# Substitutions in a helical minibinder against peptide-methionine (R)-S-oxide reductase

A surface of short strands and loops asks a binder to satisfy hydrophobic side chains, charges and exposed backbone groups within a small area, while paying for the water it displaces. That was the problem posed by this site on a peptide-methionine (R)-S-oxide reductase from Bacteroidota. Every structure and binding effect described here was predicted by computation, and none was measured.

Target sequence: MKKYLPFVFIFLFILSCAKIQKPTSIMKNPYYSRTDKTTLNISNEEWKKILPADLYAVAREAATERPFTGKYNDFDVKGEYYCAVCGNHLFRSTAKFASSCGWPSFFEADKNGTTYKRDTSHGMERIEVLCKRCNSHLGHIFNDGPKPTGVRYCMNSISLDFEADD

Starting binder sequence: MLEQIKQKLQAVLQEYMQKAKLFNRLVKEYDAAEASGDKRRAARLEKILDKMQEELYAMQDAAEVLQDIIDQLEAQ

A model of the two together, with the target as the first chain:
């Protein structure tokens, strides 16, 4: 019996089973869920009542946390990163890498975690990264990342919720 | 930025194609080593093929991520 099969051009739509994780019920946010993938269309007025002010400013008003101040900047624990607003899965720690930019950096996002939008707000074109479930602002992508993708997801730590591996 | 991401995708696909061709050639050599009882050569090829297989899967995942970014930006 052959141990290896030949590789071909396989760009099949691969639906991987998402890890089933139960959401934490400690937060008083009724929309937070790590298993419900249904898109949220909740107004910023409602989010302002629910979210801590510093999270709201970054996630809904696109503020940027100060560089080198975020709890995940120099963080290398194995685990999973979720949207702090809604619990959508965004990154695994294996995609995290050290960079000198002052924010946590990843080279690859979950296929169902992020959406992207052109951003010209600072006199140059950047690509904004949004949570695919709740459209919260997460950060930006740059083209100076490592293999295999060559891109760098530059994320605000406050927009991320982390759960360590067992 | 979009054109640079497209260039990244092209680079990933080109590297994938080259590595897949080499992988397929080495699989034939592995099968021949197994059939001839050359256990030392088969063991060396197995280590190489295991690593190449992991790299090829990672390139597939990267291409899917890059294509998704491109698709979303082009729809705007």
């Amino acid at each position: 019996m052959k141990k290896y099969l030949p590789f071909v051009f396989i760009f099949l739509f691969i639906l991987s089973c998402a890890k089933i994780q139960k959401p934490t019920s400690i937060m008083k946010n009724p929309y937070y869920s790590r298993t419900d993938k249904t898109t949220l269309n909740i107004s910023n007025e409602e989010w302002k009542k629910i979210l801590p002010a510093d999270l709201y400013a970054v996630a809904r008003e696109a503020a940027t946390e100060r560089p080198f101040t975020g709890k995940y900047n120099d963080f290398d624990v194995k685990g999973e990163y979720y949207c702090a607003v809604c619990g959508n899965h965004l990154f695994r720690s294996t995609a995290k890498f050290a960079s000198s930019c002052g924010w946590p950096s990843f080279f690859e996002a979950d296929k169902n975690g992020t959406t992207y939008k052109r951003d010209t707000s600072h006199g140059m074109e950047r690509i904004e990264v949004l949570c695919k479930r709740c459209n919260s602002h997460l950060g930006h992508i740059f083209n100076d990342g490592p293999k295999p993708t060559g891109v760098r997801y530059c994320m605000n730590s406050i927009s991320l919720d982390f759960e360590a591996d067992d | 930025m979009l054109e640079q991401i497209k260039q990244k995708l092209q680079a990933v696909l080109q590297e994938y194609m080259q590595k897949a061709k080499l992988f397929n050639r080495l699989v034939k050599e592995y099968d021949a080593a197994e059939a001839s009882g050359d256990k030392r050569r088969a063991a060396r090829l197995e280590k190489i093929l295991d690593k190449m297989q992991e790299e090829l899967y990672a390139m597939q995942d990267a291409a899917e991520v890059l294509q998704d970014i491109i698709d979303q930006l082009e729809a705007q």

The 76-residue binder began with its second helix running from the target's E108 and P148, across Y116 and I141, to I127. Its N-terminus and first helix met the target around N143 and K147. Both helices also touched the target's N-terminal segment, between K2 and F9. Each design was built from the best so far, called the working design, and compared with it.

## Design 1: Q72F

Predicted affinity was lower with Q72F. Near the end of the binder's second helix, Q72 had hydrogen-bonded to the backbone of target T114 and Y116 while resting against T115 and Y116. The variant could not be placed reliably. Phenylalanine has no side-chain group to replace those bonds, which may explain the loss.

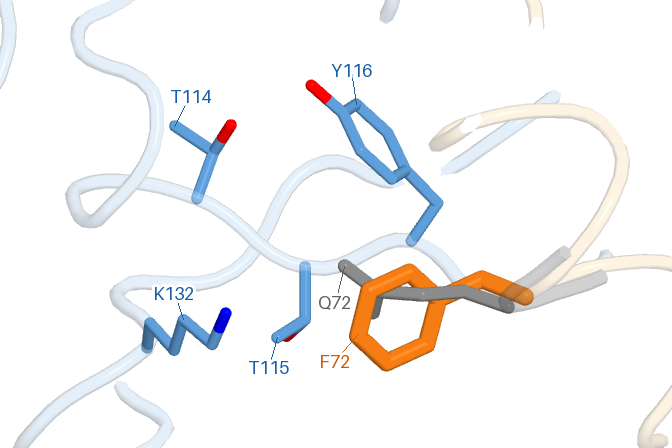
Q72F beside target T114, T115, Y116 and K132, with the old side chain gray, the new one orange and target residues blue. Each close-up shows one of several predicted models, with close polar atoms joined by dashes; the text goes by what most predictions agree on, which may be fewer bonds.

## Design 2: Q72L

Q72L also lowered predicted affinity, and Q72 was retained. No dependable binding geometry emerged. Leucine is close to glutamine in size, so the missing amide seemed a likelier cause than bulk alone.

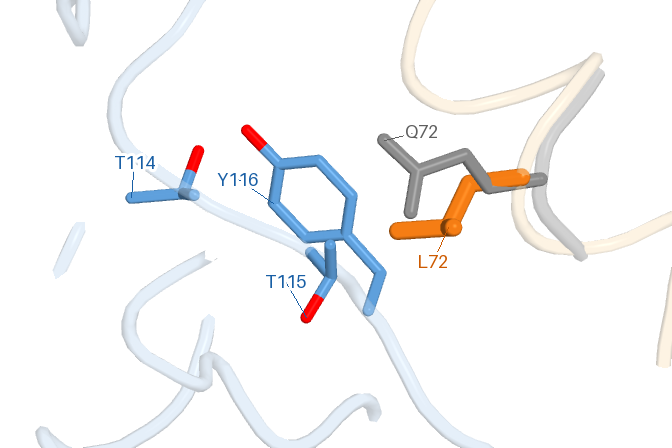
Q72L laid onto the earlier design's pose, near target T114, T115 and Y116.

## Design 3: L73Y

With L73Y, predicted affinity was much lower. Binder L73 had nestled against target Y116, K117 and I127, whereas the variant's position on the target was uncertain. A rigid ring with a polar tip may have been too long for the space that leucine occupied.

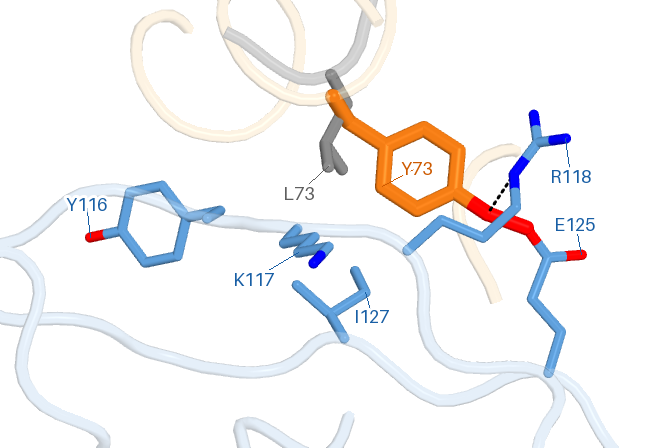
L73Y among target Y116, K117, R118, E125 and I127.

## Design 4: I69R

The I69R substitution gave far lower predicted affinity, leaving the starting sequence as the working design. Binder I69, a helical turn before L73, had lain against target Y116 and I141. The arginine variant yielded no trustworthy pose. Burying a long, charged side chain on that hydrophobic patch would probably be costly.

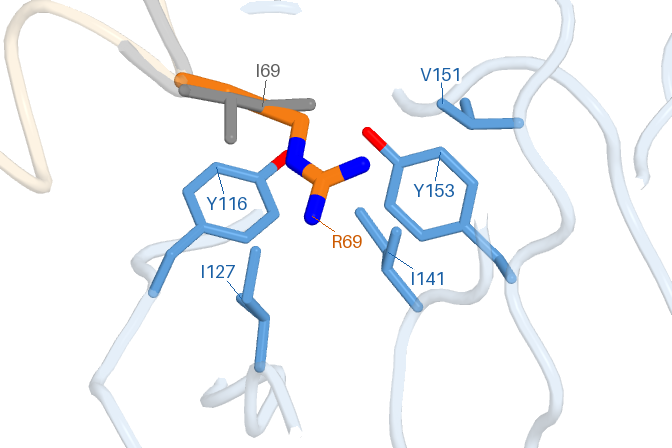
I69R laid onto the earlier design's pose, with target Y116, I127, I141, V151 and Y153.

## Design 5: D71N

D71N raised predicted affinity and entered the working design. Neither aspartate nor asparagine at this second-helix position kept a steady contact with the target, so contacts did not explain the gain. Removing a negative charge might have acted through longer-range electrostatics or through the helix itself.

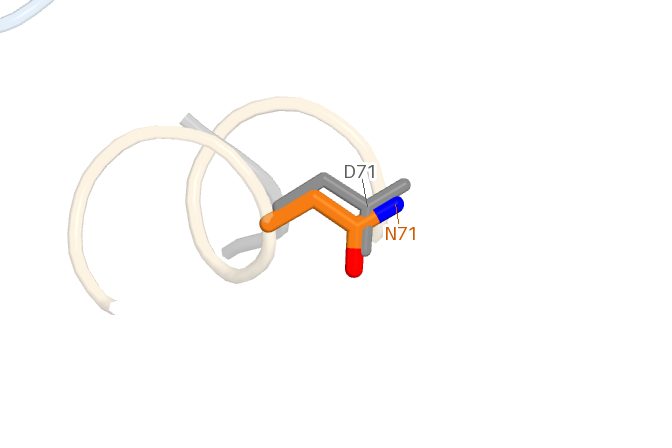
D71N, with no target residue near enough to be drawn.

## Design 6: V65N

Predicted affinity was higher after V65N, which was carried forward. In the second helix, V65 had simply leaned on target E108. Asparagine preserved that contact and added hydrogen bonds to the target's A109 backbone and Y153. The gain plausibly came from a compact amide engaging polar groups that valine's hydrocarbon could not satisfy.

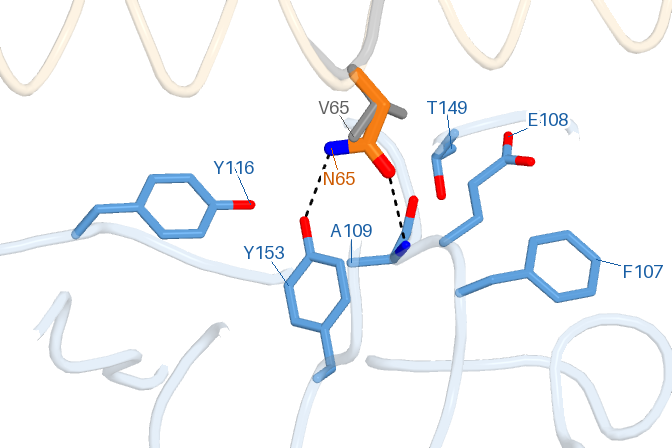
V65N with target F107, E108, A109, Y116, T149 and Y153.

## Design 7: D61S

D61S gave higher predicted affinity and joined D71N and V65N in the working design. Binder D61, a turn before N65, had held its negative charge close to that of target E108. Serine hydrogen-bonded to the same glutamate, apparently replacing repulsion with attraction. The design improved even though binder Q76 lost its hydrogen bond to the backbone of target R118.

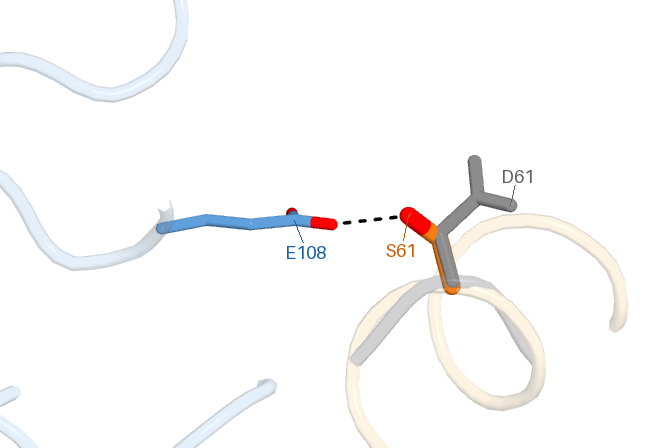
D61S next to target E108.

## Design 8: N65Q

Lengthening the binder's amide with N65Q lowered predicted affinity, so asparagine stayed. Glutamine still touched target E108 and bonded to the A109 backbone and Y153, and it added packing against A109. Farther along, binder Q76 regained its bond to the target's R118 backbone, but binder Q72 lost its bond to the T114 backbone. Accommodating the extra methylene may have shifted the helix unfavorably.

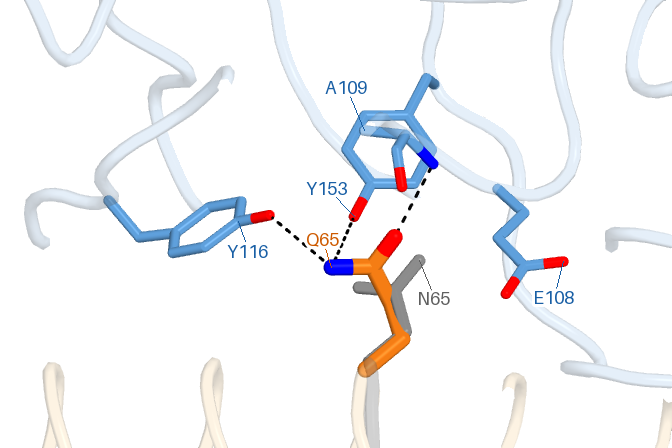
N65Q with the old binder laid onto the new pose, near target E108, A109, Y116 and Y153.

## Design 9: I69V

Predicted affinity was essentially unchanged by I69V, and the working design kept isoleucine. Valine remained against target Y116 but no longer reached I141. Hydrogen bonds from binder K8 to the target's G150 backbone and from binder Q72 to its Y116 backbone also disappeared. These losses carried no evident cost, suggesting that a smaller hydrophobic residue, branched at the beta carbon like isoleucine, was adequate.

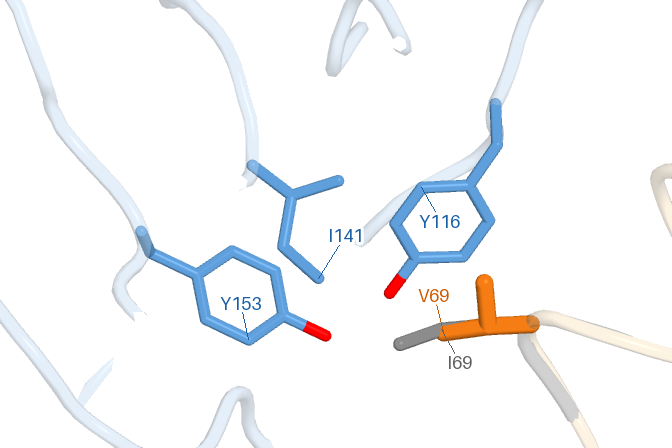
I69V with the old binder laid onto the new pose, beside target Y116, I141 and Y153.

## Design 10: M1L

M1L left predicted affinity about level and was not adopted. At the binder's N-terminus, methionine had touched target I127, F142 and N143. Leucine kept I127 and N143 and exchanged F142 for R126. A chain end probably had enough freedom to settle either hydrophobic side chain comparably.

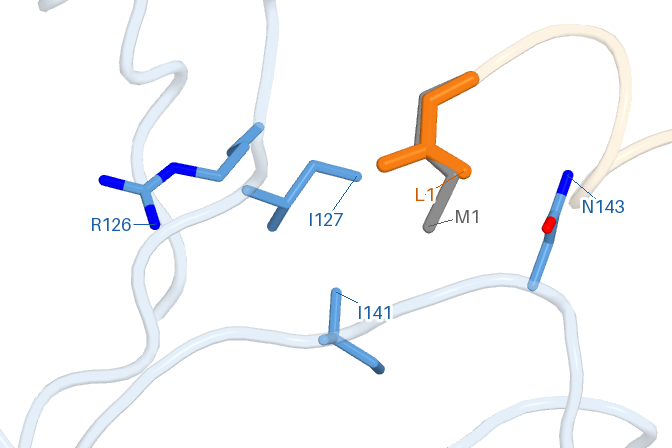
M1L with the old binder laid onto the new pose, among target R126, I127, I141 and N143.

## Design 11: Q72H

The Q72H design had lower predicted affinity and was set aside. Histidine stayed against target T115 and Y116, but a hydrogen bond to T115 replaced glutamine's bonds to the T114 and Y116 backbone. Taken with phenylalanine and leucine, this suggested that polarity alone was insufficient and that the reach and geometry of glutamine's amide suited the strand.

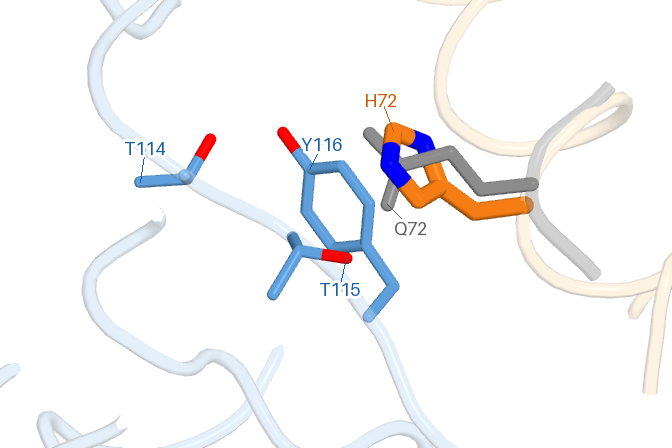
Q72H with the old binder laid onto the new pose, alongside target T114, T115 and Y116.

## Design 12: A62K

A62K sharply lowered predicted affinity. The methyl group of binder A62, in the second helix, had sat against P148 and T149 in a target loop. The lysine variant had no well-defined placement. The helix probably approached this loop too closely to admit a long, charged side chain, and alanine was kept.

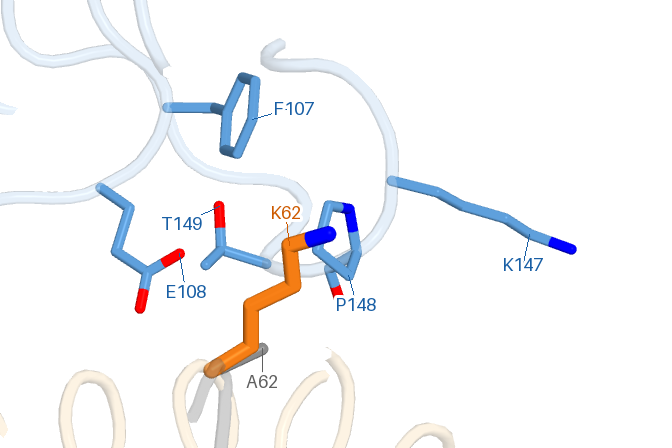
A62K laid onto the earlier design's pose, with target F107, E108, K147, P148 and T149.

## Design 13: Q4L

Q4L made no appreciable difference to predicted affinity, and glutamine remained. In the binder's first helix, Q4 had both touched and hydrogen-bonded to target N143, while leucine retained only the packing. That bond may have offered little advantage over bonding to water, or leucine's packing may have compensated.

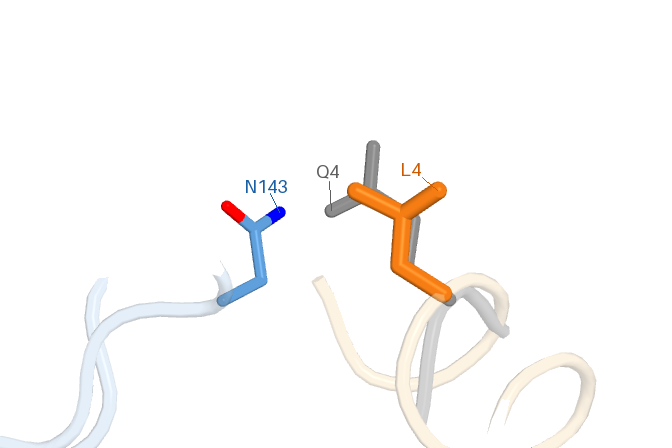
Q4L with the old binder laid onto the new pose, next to target N143.

## Design 14: I69L

Predicted affinity was far lower with I69L, which was discarded. Leucine touched target Y116 but lost I141. Binder L73 also parted from target K117, while binder Q76 recovered its bond to the R118 backbone. Because valine had lost I141 without penalty, that contact alone could not explain the result. Leucine branches farther from the backbone than isoleucine or valine, and this shape may have disturbed how the helix was seated.

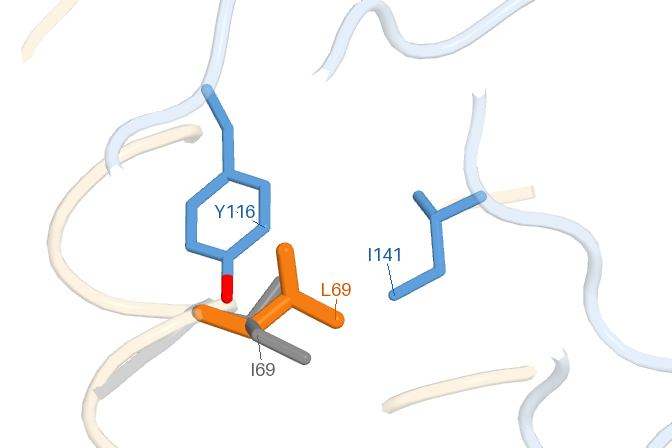
I69L with the old binder laid onto the new pose, near target Y116 and I141.

## Design 15: L73Y

L73Y, now made alongside D61S, V65N and D71N, again gave much lower predicted affinity. Leucine had still fitted against target Y116, K117 and I127, and the tyrosine variant once more lacked a reliable pose. The same outcome in both backgrounds pointed to a local mismatch, and L73 stayed.

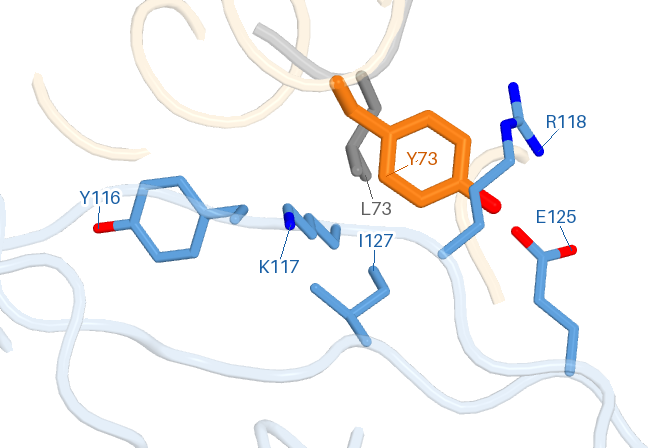
L73Y laid onto the earlier design's pose, among target Y116, K117, R118, E125 and I127.

## Design 16: N65L

N65L lowered predicted affinity by a large margin and was not kept. Leucine rested against target E108 and Y153 but could not reproduce asparagine's hydrogen bonds to the A109 backbone and Y153. Binder I69 lost contact with target I141, and binder K8 and Q72 lost their bonds to the target backbone at G150 and T114, respectively. Asparagine therefore seemed to help position the wider interface.

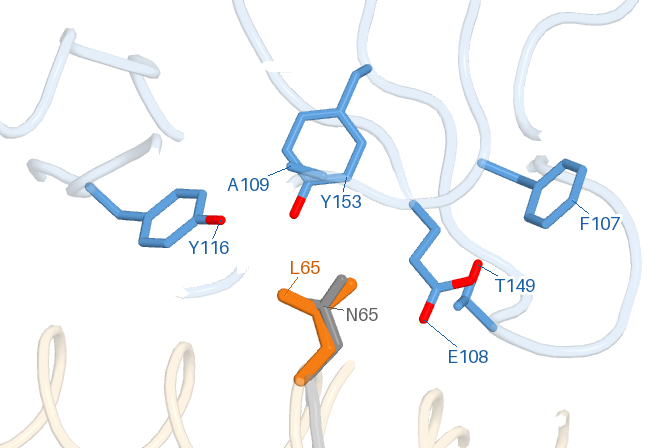
N65L with the old binder laid onto the new pose, surrounded by target F107, E108, A109, Y116, T149 and Y153.

## The final design: D61S, V65N and D71N

Design 7 was the best overall, with much higher predicted affinity than the start and a confidently modelled interface. The initial contacts with the target's N-terminal segment were absent from that interface, a change that could not be assigned to any one substitution.

Final binder sequence: MLEQIKQKLQAVLQEYMQKAKLFNRLVKEYDAAEASGDKRRAARLEKILDKMQEELYAMQSAAENLQDIINQLEAQ

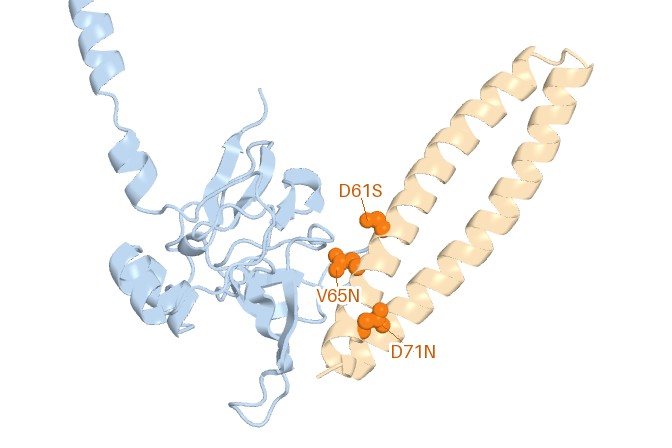
The whole final complex, with the target pale blue, the binder pale orange and the side chains changed by D61S, V65N and D71N as orange spheres.

The predictions favored an interface carried by the binder's second helix, with closely fitted polar groups. These were serine at 61 facing target E108, asparagine at 65 reaching the target's A109 backbone and Y153, and glutamine at 72 meeting its T114 and Y116 backbone. They disfavored aspartate at 61, a longer or hydrophobic side chain at 65, and every replacement tried at 72. Asparagine was preferred to aspartate at 71, for reasons that remained unclear.

Among these polar anchors, the predictions favored hydrophobic residues of particular shapes: a small alanine at 62 against target P148 and T149, beta-branched isoleucine or valine at 69 against Y116, and leucine at 73 against Y116, K117 and I127. Binder positions 1 and 4 both tolerated leucine. The substitutions most clearly to avoid, given their large predicted losses, were long cationic side chains at 62 or 69, leucine at 65 or 69, and tyrosine at 73.